The surface this nanobody covers on a Pseudomonadota adenylate cyclase is made of loops and short stretches of strand. It takes in the enzyme's N-terminal segment, a glycine-rich loop flanked by basic residues, and a proline-containing loop toward the C-terminus.

Target sequence: MIEIERKFLLAGDGWRAAADQGVAIRQGYLTSEPGLSVRVRAKGERGYLTIKAGRDGMSRHEYEYEIPLVDAAAMLNTLAKPYPLIKRRYHVRHGAHLWEIDVFEGDNEGLVMAEVELQAANEKVELPPWVGPEVTGDPRFFNTYLAQRPFKTWRLSYRDLLAASVR

Starting nanobody: QVQLQESGGGLVQPGGSLRLSCAASGFAIRYYAMRWYRQAPGEEREFVAFIIGVSGITNYADSVKGRFTISRDNGKNTLYLQMNSLKPEDTAVYFCVAQRDDGFQSWGQGTQVTVSS

A model of the two together, with the target as the first chain:
Amino acid sequence: MIEIERKFLLAGDGWRAAADQGVAIRQGYLTSEPGLSVRVRAKGERGYLTIKAGRDGMSRHEYEYEIPLVDAAAMLNTLAKPYPLIKRRYHVRHGAHLWEIDVFEGDNEGLVMAEVELQAANEKVELPPWVGPEVTGDPRFFNTYLAQRPFKTWRLSYRDLLAASVR
Amino acid sequence: QVQLQESGGGLVQPGGSLRLSCAASGFAIRYYAMRWYRQAPGEEREFVAFIIGVSGITNYADSVKGRFTISRDNGKNTLYLQMNSLKPEDTAVYFCVAQRDDGFQSWGQGTQVTVSS
């Protein structure tokens, strides 16, 4: 039931010194409708197929299967609509929390986001100095939105995005 | 379990006002994109308004801009829609929607608003 990720823009690059090597991620949607999504992901050398389904918002079922990487790549190249997301995901530990830093590439190039998972909605999180404005719950930064409306189509620089965002 | 419960609908004359409420349980609305949609008989669901998670930025469909106001009380975990200067074309079932980070949406059951003389 309690499953929340807080999302932030980055105010600086100080995270890089503490980050791991990062993992390349390509992902895309074969379909994404109210009540059903089918996602393919190539993460490093592994491929995944994820189905999320549920009606009327009462319950949601999630099925994830590892699939051959060659099949994931083929699906991403030919079936994902309209664009695959391309990013490198790094991990940074700060205080009691593990942060994920996504550096986007391709059609979303220029976008960088940090995420931290909470155990409870009111959990206190010590924010690192490189964290910028919080964008949690902003649909523009959802994977499904970025797959349809990539950052390059926003006609904004990352600096402009930071300046326009409320802390 | 995630639940959204709308209330406040009813019959109102043109030019009147109504305030819809959506009580949420099972999640904190502060962290989600919260929306109002409406659906008139025989029509597709139409976006009405949203309020974005932590930032609280709002946006409205052109057809309701200046007449409707979306707001929330995070302490009561409740979303609101203040509807002023109501017109017959506002007649619809109004739905509260929470959009999750993975794009999946949780919908309420809806509340009927009828604007007629």

Residues are numbered sequentially along each chain, without an antibody numbering scheme. All structures and binding effects here are computed estimates that experiments would have to confirm. Each mutant is compared with the baseline, the best design up to that point, and every change is in the binder.

When D101W is introduced into the starting design, predicted binding is greatly weakened. D101, in CDR3, forms a salt bridge with target K7 and rests against F142, although it also lies near the like-charged E5. With tryptophan, no reliable pose emerges. The lost charge pair, the added bulk or both could be responsible, and aspartate stays.

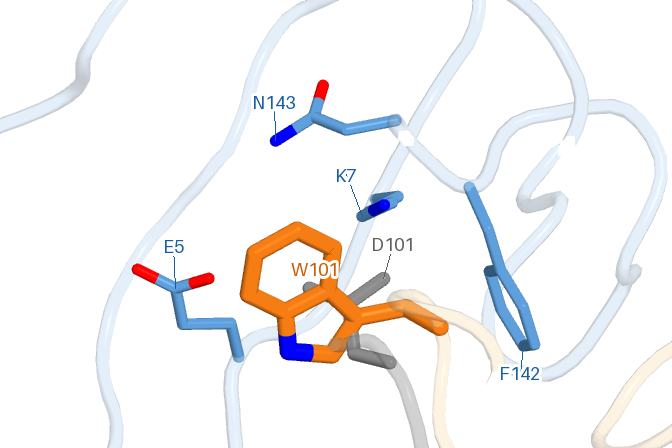
D101W laid onto the earlier design's pose near target E5, K7 and F142, with the old side chain gray, the new one orange and target residues blue. In every panel, a dashed line is a polar contact in that particular model; only those that persist from model to model count as bonds in the text.

The A33V variant is likely to bind about as well as the baseline. A33, in CDR1, touches target P139 and makes a backbone hydrogen bond with G137. Valine loses that bond but reaches F142, while several other binder residues settle against target M58. Gains and losses may cancel, and the change is not kept.

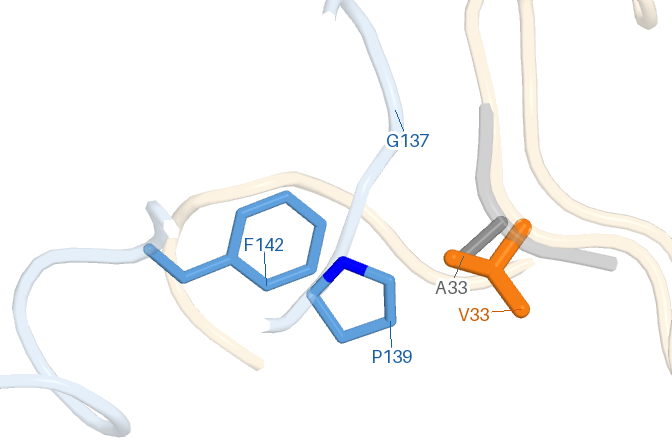
A33V beside target G137, P139 and F142.

With A33S+I57R+Q105E, the binder is predicted to hold the target more tightly. S33 keeps the contact with target P139 but loses the bond to G137. In CDR2, I57 had no consistent partner, and its replacement sits near the like-charged target R140. In CDR3, E105 only grazes target D56 and G57. These contacts do not explain the gain, and no single change can take the credit. All three enter the baseline.

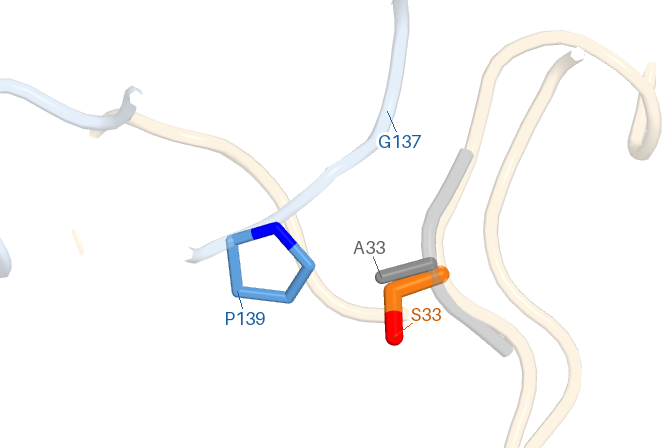
A33S beside target G137 and P139.

When F27I is introduced, computed binding is essentially unchanged. F27, in CDR1, only brushes target M1 and I2, and isoleucine makes no lasting contact. The ring apparently contributes little in this design, and the baseline retains it.

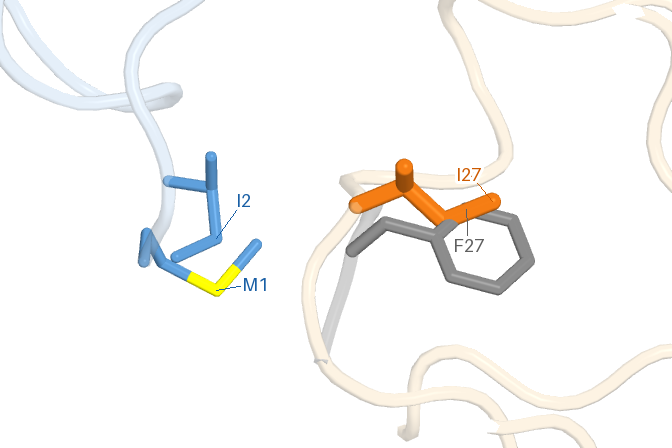
F27I near target M1 and I2.

The G26V variant is expected to bind much as the baseline does. Next door in CDR1, valine turns the glycine's glancing contact with the target's N-terminus into packing against I2. An added hydrophobic contact at the rim of an interface need not pay off, and G26 remains.

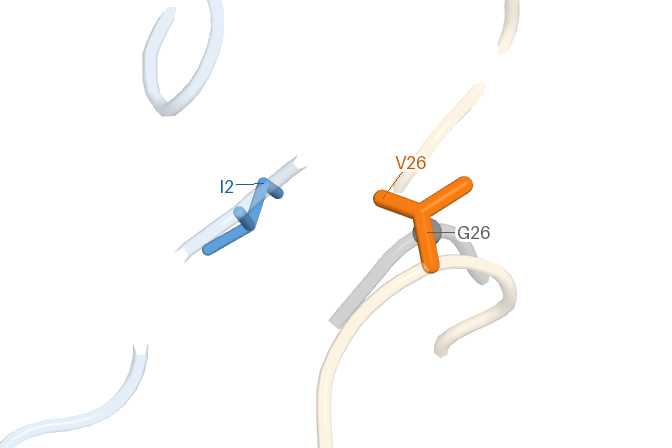
G26V beside target I2.

As for Y31T, the prediction is much looser binding. Y31, in CDR1, lies against target I4, R6, A121 and T136 and hydrogen-bonds to the backbone of A121. The threonine mutant has no dependable pose. Threonine offers a hydroxyl too, but probably lacks the reach and flat surface to span this patch.

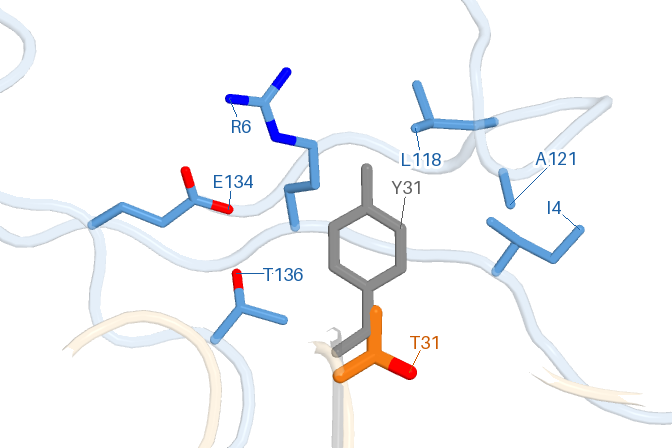
Y31T among target I4, R6, L118, A121, E134 and T136.

When Y31F is introduced instead, predicted binding stays about the same. Phenylalanine keeps the packing against target I4, R6, A121 and T136 while giving up the hydrogen bond. Set beside threonine, this suggests that the ring does the work and the hydroxyl is dispensable. With nothing gained, tyrosine stays.

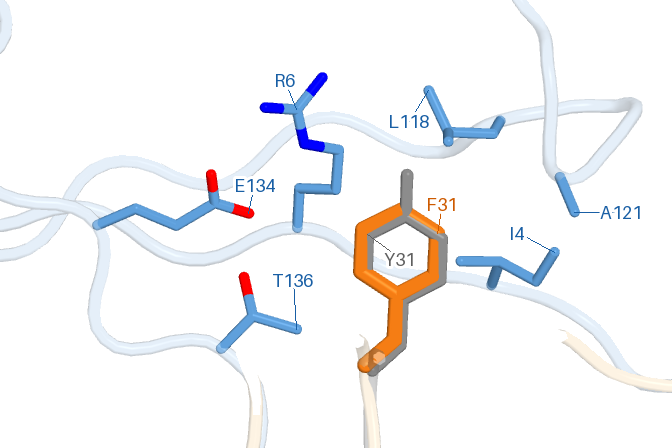
Y31F among target I4, R6, L118, A121, E134 and T136.

The I52R variant is likely to bind far less avidly than the baseline. I52, in CDR2, rests on target D138 and P139. Arginine might seem a natural partner for the aspartate, but the mutant cannot be placed with confidence. A long, charged side chain may fit poorly where a compact hydrophobic one lay against the loop, especially with target R140 nearby.

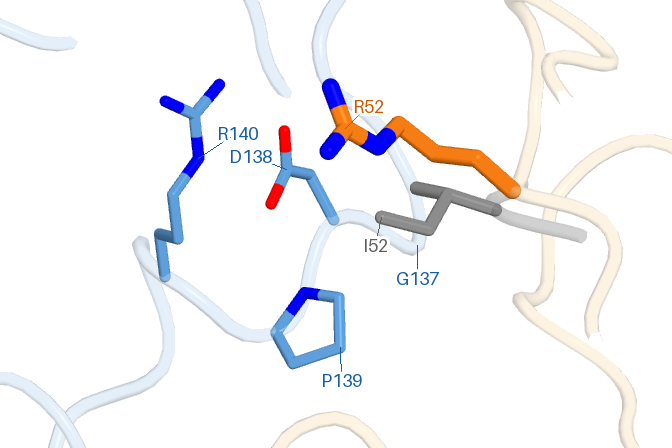
I52R beside target G137, D138, P139 and R140.

With V54I+R57I+Q99E, modelled binding is looser. In CDR2, I54 preserves the valine's packing on target E134 and T136 and its backbone hydrogen bond with T136. Restoring isoleucine at binder position 57 removes the charge near target R140 and leaves no consistent contact. In CDR3, E99 touches target F142 as glutamine did, while binder D102 loses its packing against target K52. The loss cannot be assigned to any one change, and all three are dropped.

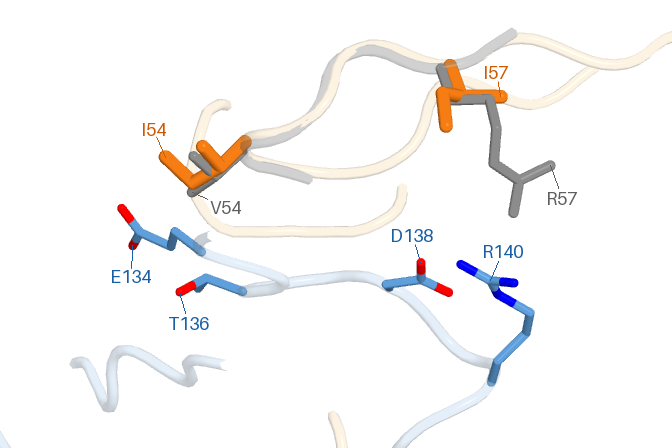
V54I and R57I near target E134, T136, D138 and R140.

When Y31E is introduced, predicted binding falls sharply. Glutamate could in principle pair with target R6, yet no credible pose results. Like threonine, it removes the ring, and it also brings a charge to the nonpolar surfaces of target I4 and A121. A possible salt bridge seems a poor substitute for aromatic packing here.

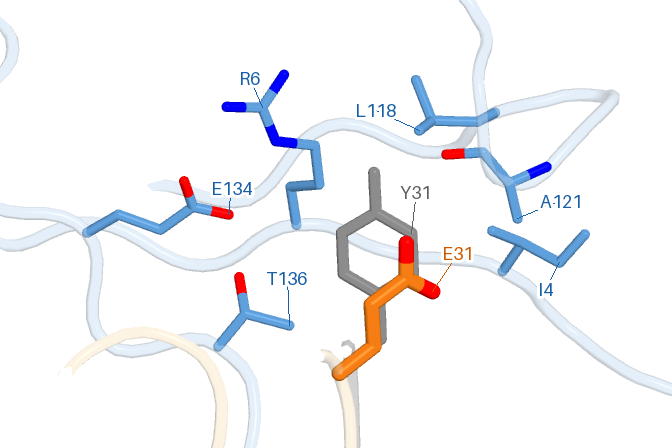
Y31E among target I4, R6, L118, A121, E134 and T136.

The F104L variant is likely to bind about as well as the baseline. F104, in CDR3, lies against target K52, A53, G54 and R60. Leucine gives up A53 and G54 but holds on to the lysine and arginine, whose long side chains offer nonpolar surface below their charged tips. That appears to be enough, though with no advantage F104 is retained.

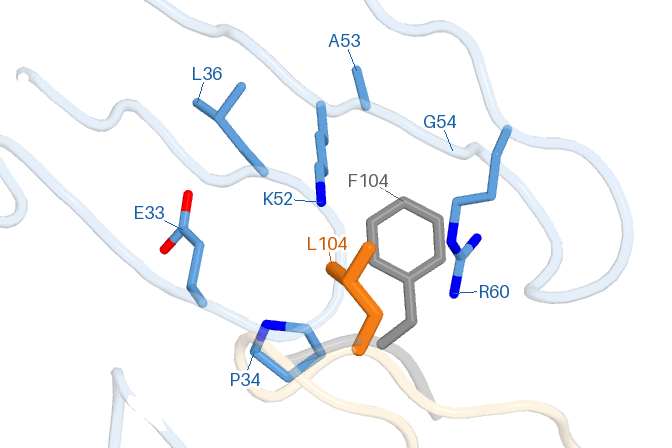
F104L near target K52, A53, G54 and R60.

As for R100N, the mutant is predicted to bind more tightly. R100, in CDR3, holds a positive charge close to target R60. Asparagine removes that pairing, packs against target M58 and hydrogen-bonds to its backbone. Binder F27 and A98 also come into contact with M58. Relief from repulsion and a closer fit around the methionine probably both contribute, and N100 joins the baseline.

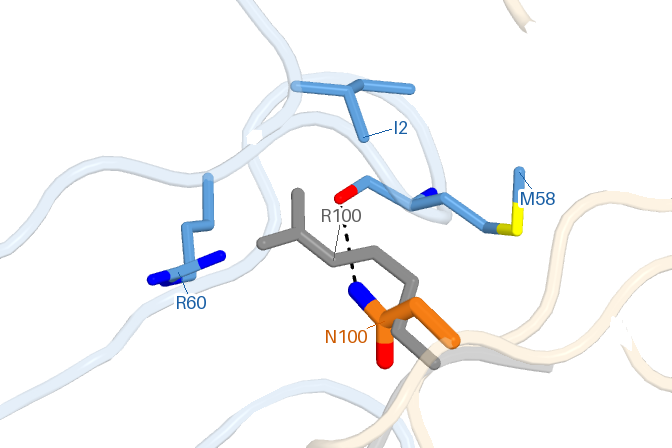
R100N beside target I2, M58 and R60.

When S33D is introduced, computed binding is severely weakened. S33 sits against target P139, and with aspartate the complex has no reliable pose. Alanine, valine and serine have all been accommodated here, so charge is a likelier culprit than size. A carboxylate would be costly to bury against proline and may be repelled by target D138.

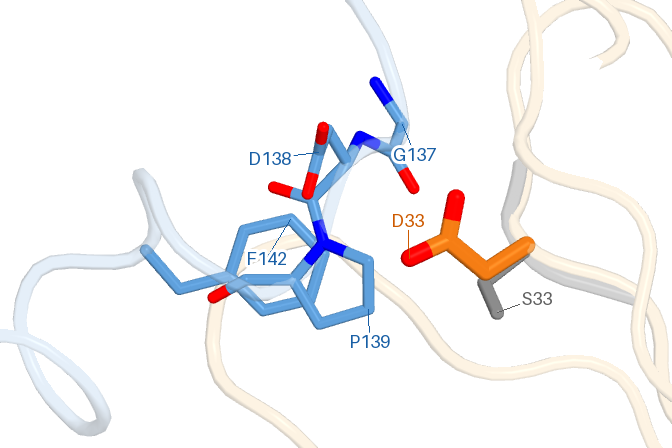
S33D laid onto the earlier design's pose, near target G137, D138, P139 and F142.

The I52L+A98E+D101I variant is expected to bind far less avidly than the baseline. Before the changes, I52 touches target D138, A98 in CDR3 touches M58, and D101 pairs with K7 and rests on F142. Afterward, no trustworthy pose is found. Losing the salt bridge would fit the D101W result, but placing glutamate against methionine or reshaping the side chain at position 52 could also hurt. None of the three is kept.

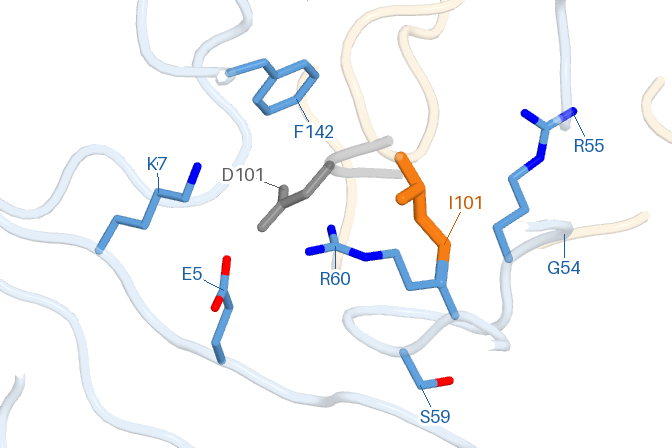
D101I with target E5, K7, R60 and F142 among the residues drawn.

With Y32F, the prediction is tighter binding. Y32, in CDR1, packs against target I2 and M58 and hydrogen-bonds to the backbone of E3. Phenylalanine gives up the bond, keeps the packing and adds target I4. Binder S106 also meets M58 as V2 leaves it. A plain ring may sit better among these hydrophobic side chains, where a hydroxyl must shed water to make its bond. F32 is carried into the baseline.

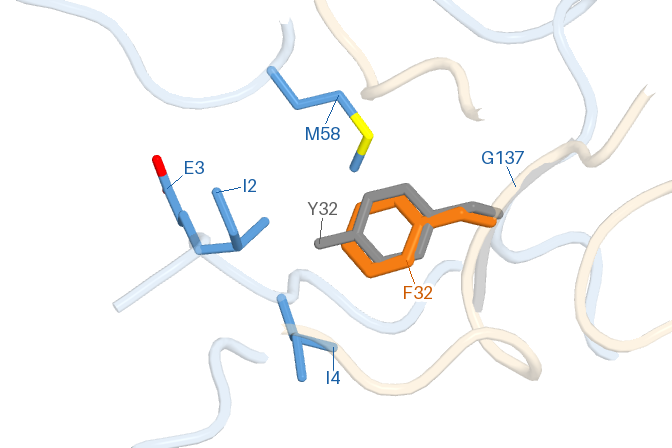
Y32F among target I2, E3, I4 and M58.

When Y31I is introduced, predicted binding is greatly weakened. In this baseline, Y31 covers target I4, R6, L118, A121 and T136. Isoleucine keeps only I4 and A121 and loses the hydrogen bond, while binder F32 parts from target I4 and binder S106 from M58. Hydrophobicity alone seems insufficient, since of the replacements tried only phenylalanine stands in for tyrosine.

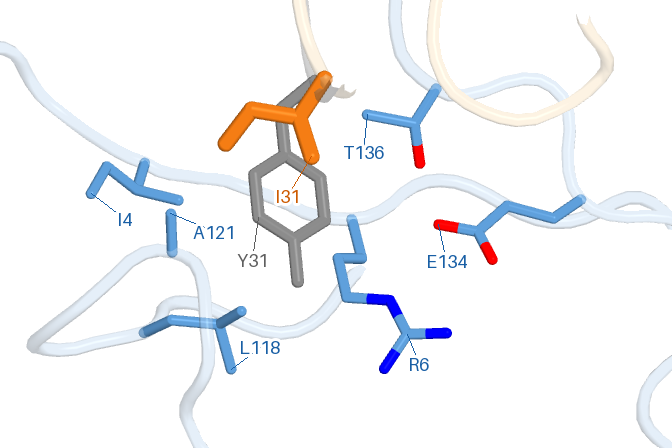
Y31I among target I4, R6, L118, A121, E134 and T136.

The F104W variant is likely to bind much less avidly than the baseline. F104 now nestles among target G35, L36, K52, A53, G54 and R60. Tryptophan retains only R60 and touches I2 instead. CDR1 loosens as well, with F27 and F32 leaving target M58 and Y31 losing its packing on A121. Since the smaller leucine was tolerated, the larger ring probably overfills the site and disturbs the wider interface.

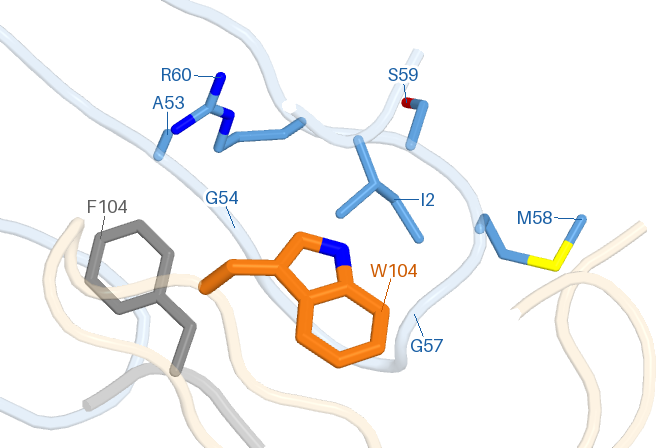
F104W near target I2, A53, G54, M58 and R60.

As for G103L, modelled binding is looser. G103, in CDR3, only skims target F142. Leucine reaches target S37, but the binder shifts its pose. CDR2 gains contacts with target G137 and R140, while CDR1 loses packing on M58 and A121 and framework R45 approaches the like-charged target R55. Glycine may provide the clearance or backbone flexibility this loop needs, and it stays.

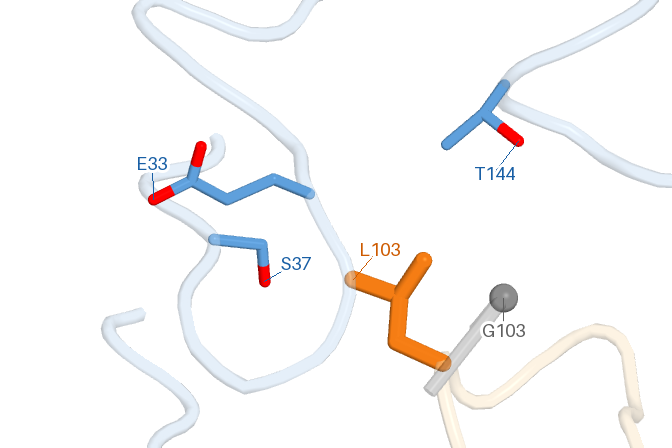
G103L near target E33, S37 and T144.

The best design overall is therefore the baseline carrying Y32F+A33S+I57R+R100N+Q105E. It is predicted to bind far better than the starting nanobody, and its interface is modelled with confidence. In this model, binder R57 forms a salt bridge with target D138 while still lying near R140. That could help explain the gain from A33S+I57R+Q105E, although the arginine was never tested alone.

Final nanobody: QVQLQESGGGLVQPGGSLRLSCAASGFAIRYFSMRWYRQAPGEEREFVAFIIGVSGRTNYADSVKGRFTISRDNGKNTLYLQMNSLKPEDTAVYFCVAQNDDGFESWGQGTQVTVSS

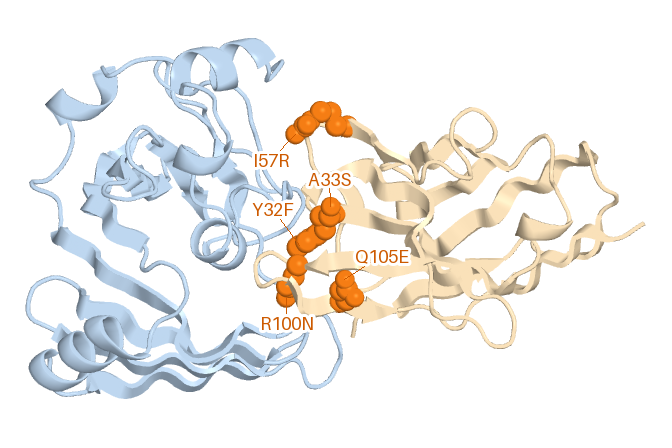
The final complex, with the target pale blue, the binder pale orange and the side chains that differ from the start shown as orange spheres.

Taken together, the predictions favor a binder that brings aromatic rings from CDR1 to the target's N-terminal segment. Binder position 31 needs tyrosine or phenylalanine to span the patch around target I4, R6, A121 and T136, and position 32 does better with phenylalanine than tyrosine against I2, I4 and M58. Target M58 also takes a backbone hydrogen bond from the neutral asparagine at binder position 100, which is preferred to an arginine facing R60.

In CDR3, the predictions favor keeping D101 opposite target K7, glycine at position 103, and phenylalanine or leucine at position 104. Binder D102 pairs with target K52 and R60, and V54 in CDR2 bonds to the backbone of T136, though neither is tested in isolation. Along target D138 and P139, a small uncharged residue at binder position 33 and isoleucine at position 52 are the supported choices.

The changes to avoid, by these predictions, are removing the ring at binder position 31, adding aspartate at 33 or arginine at 52, trading D101 for a large hydrophobic residue, and adding bulk at 103 or 104. The substitutions tried at the rim, at positions 26 and 27, make little computed difference.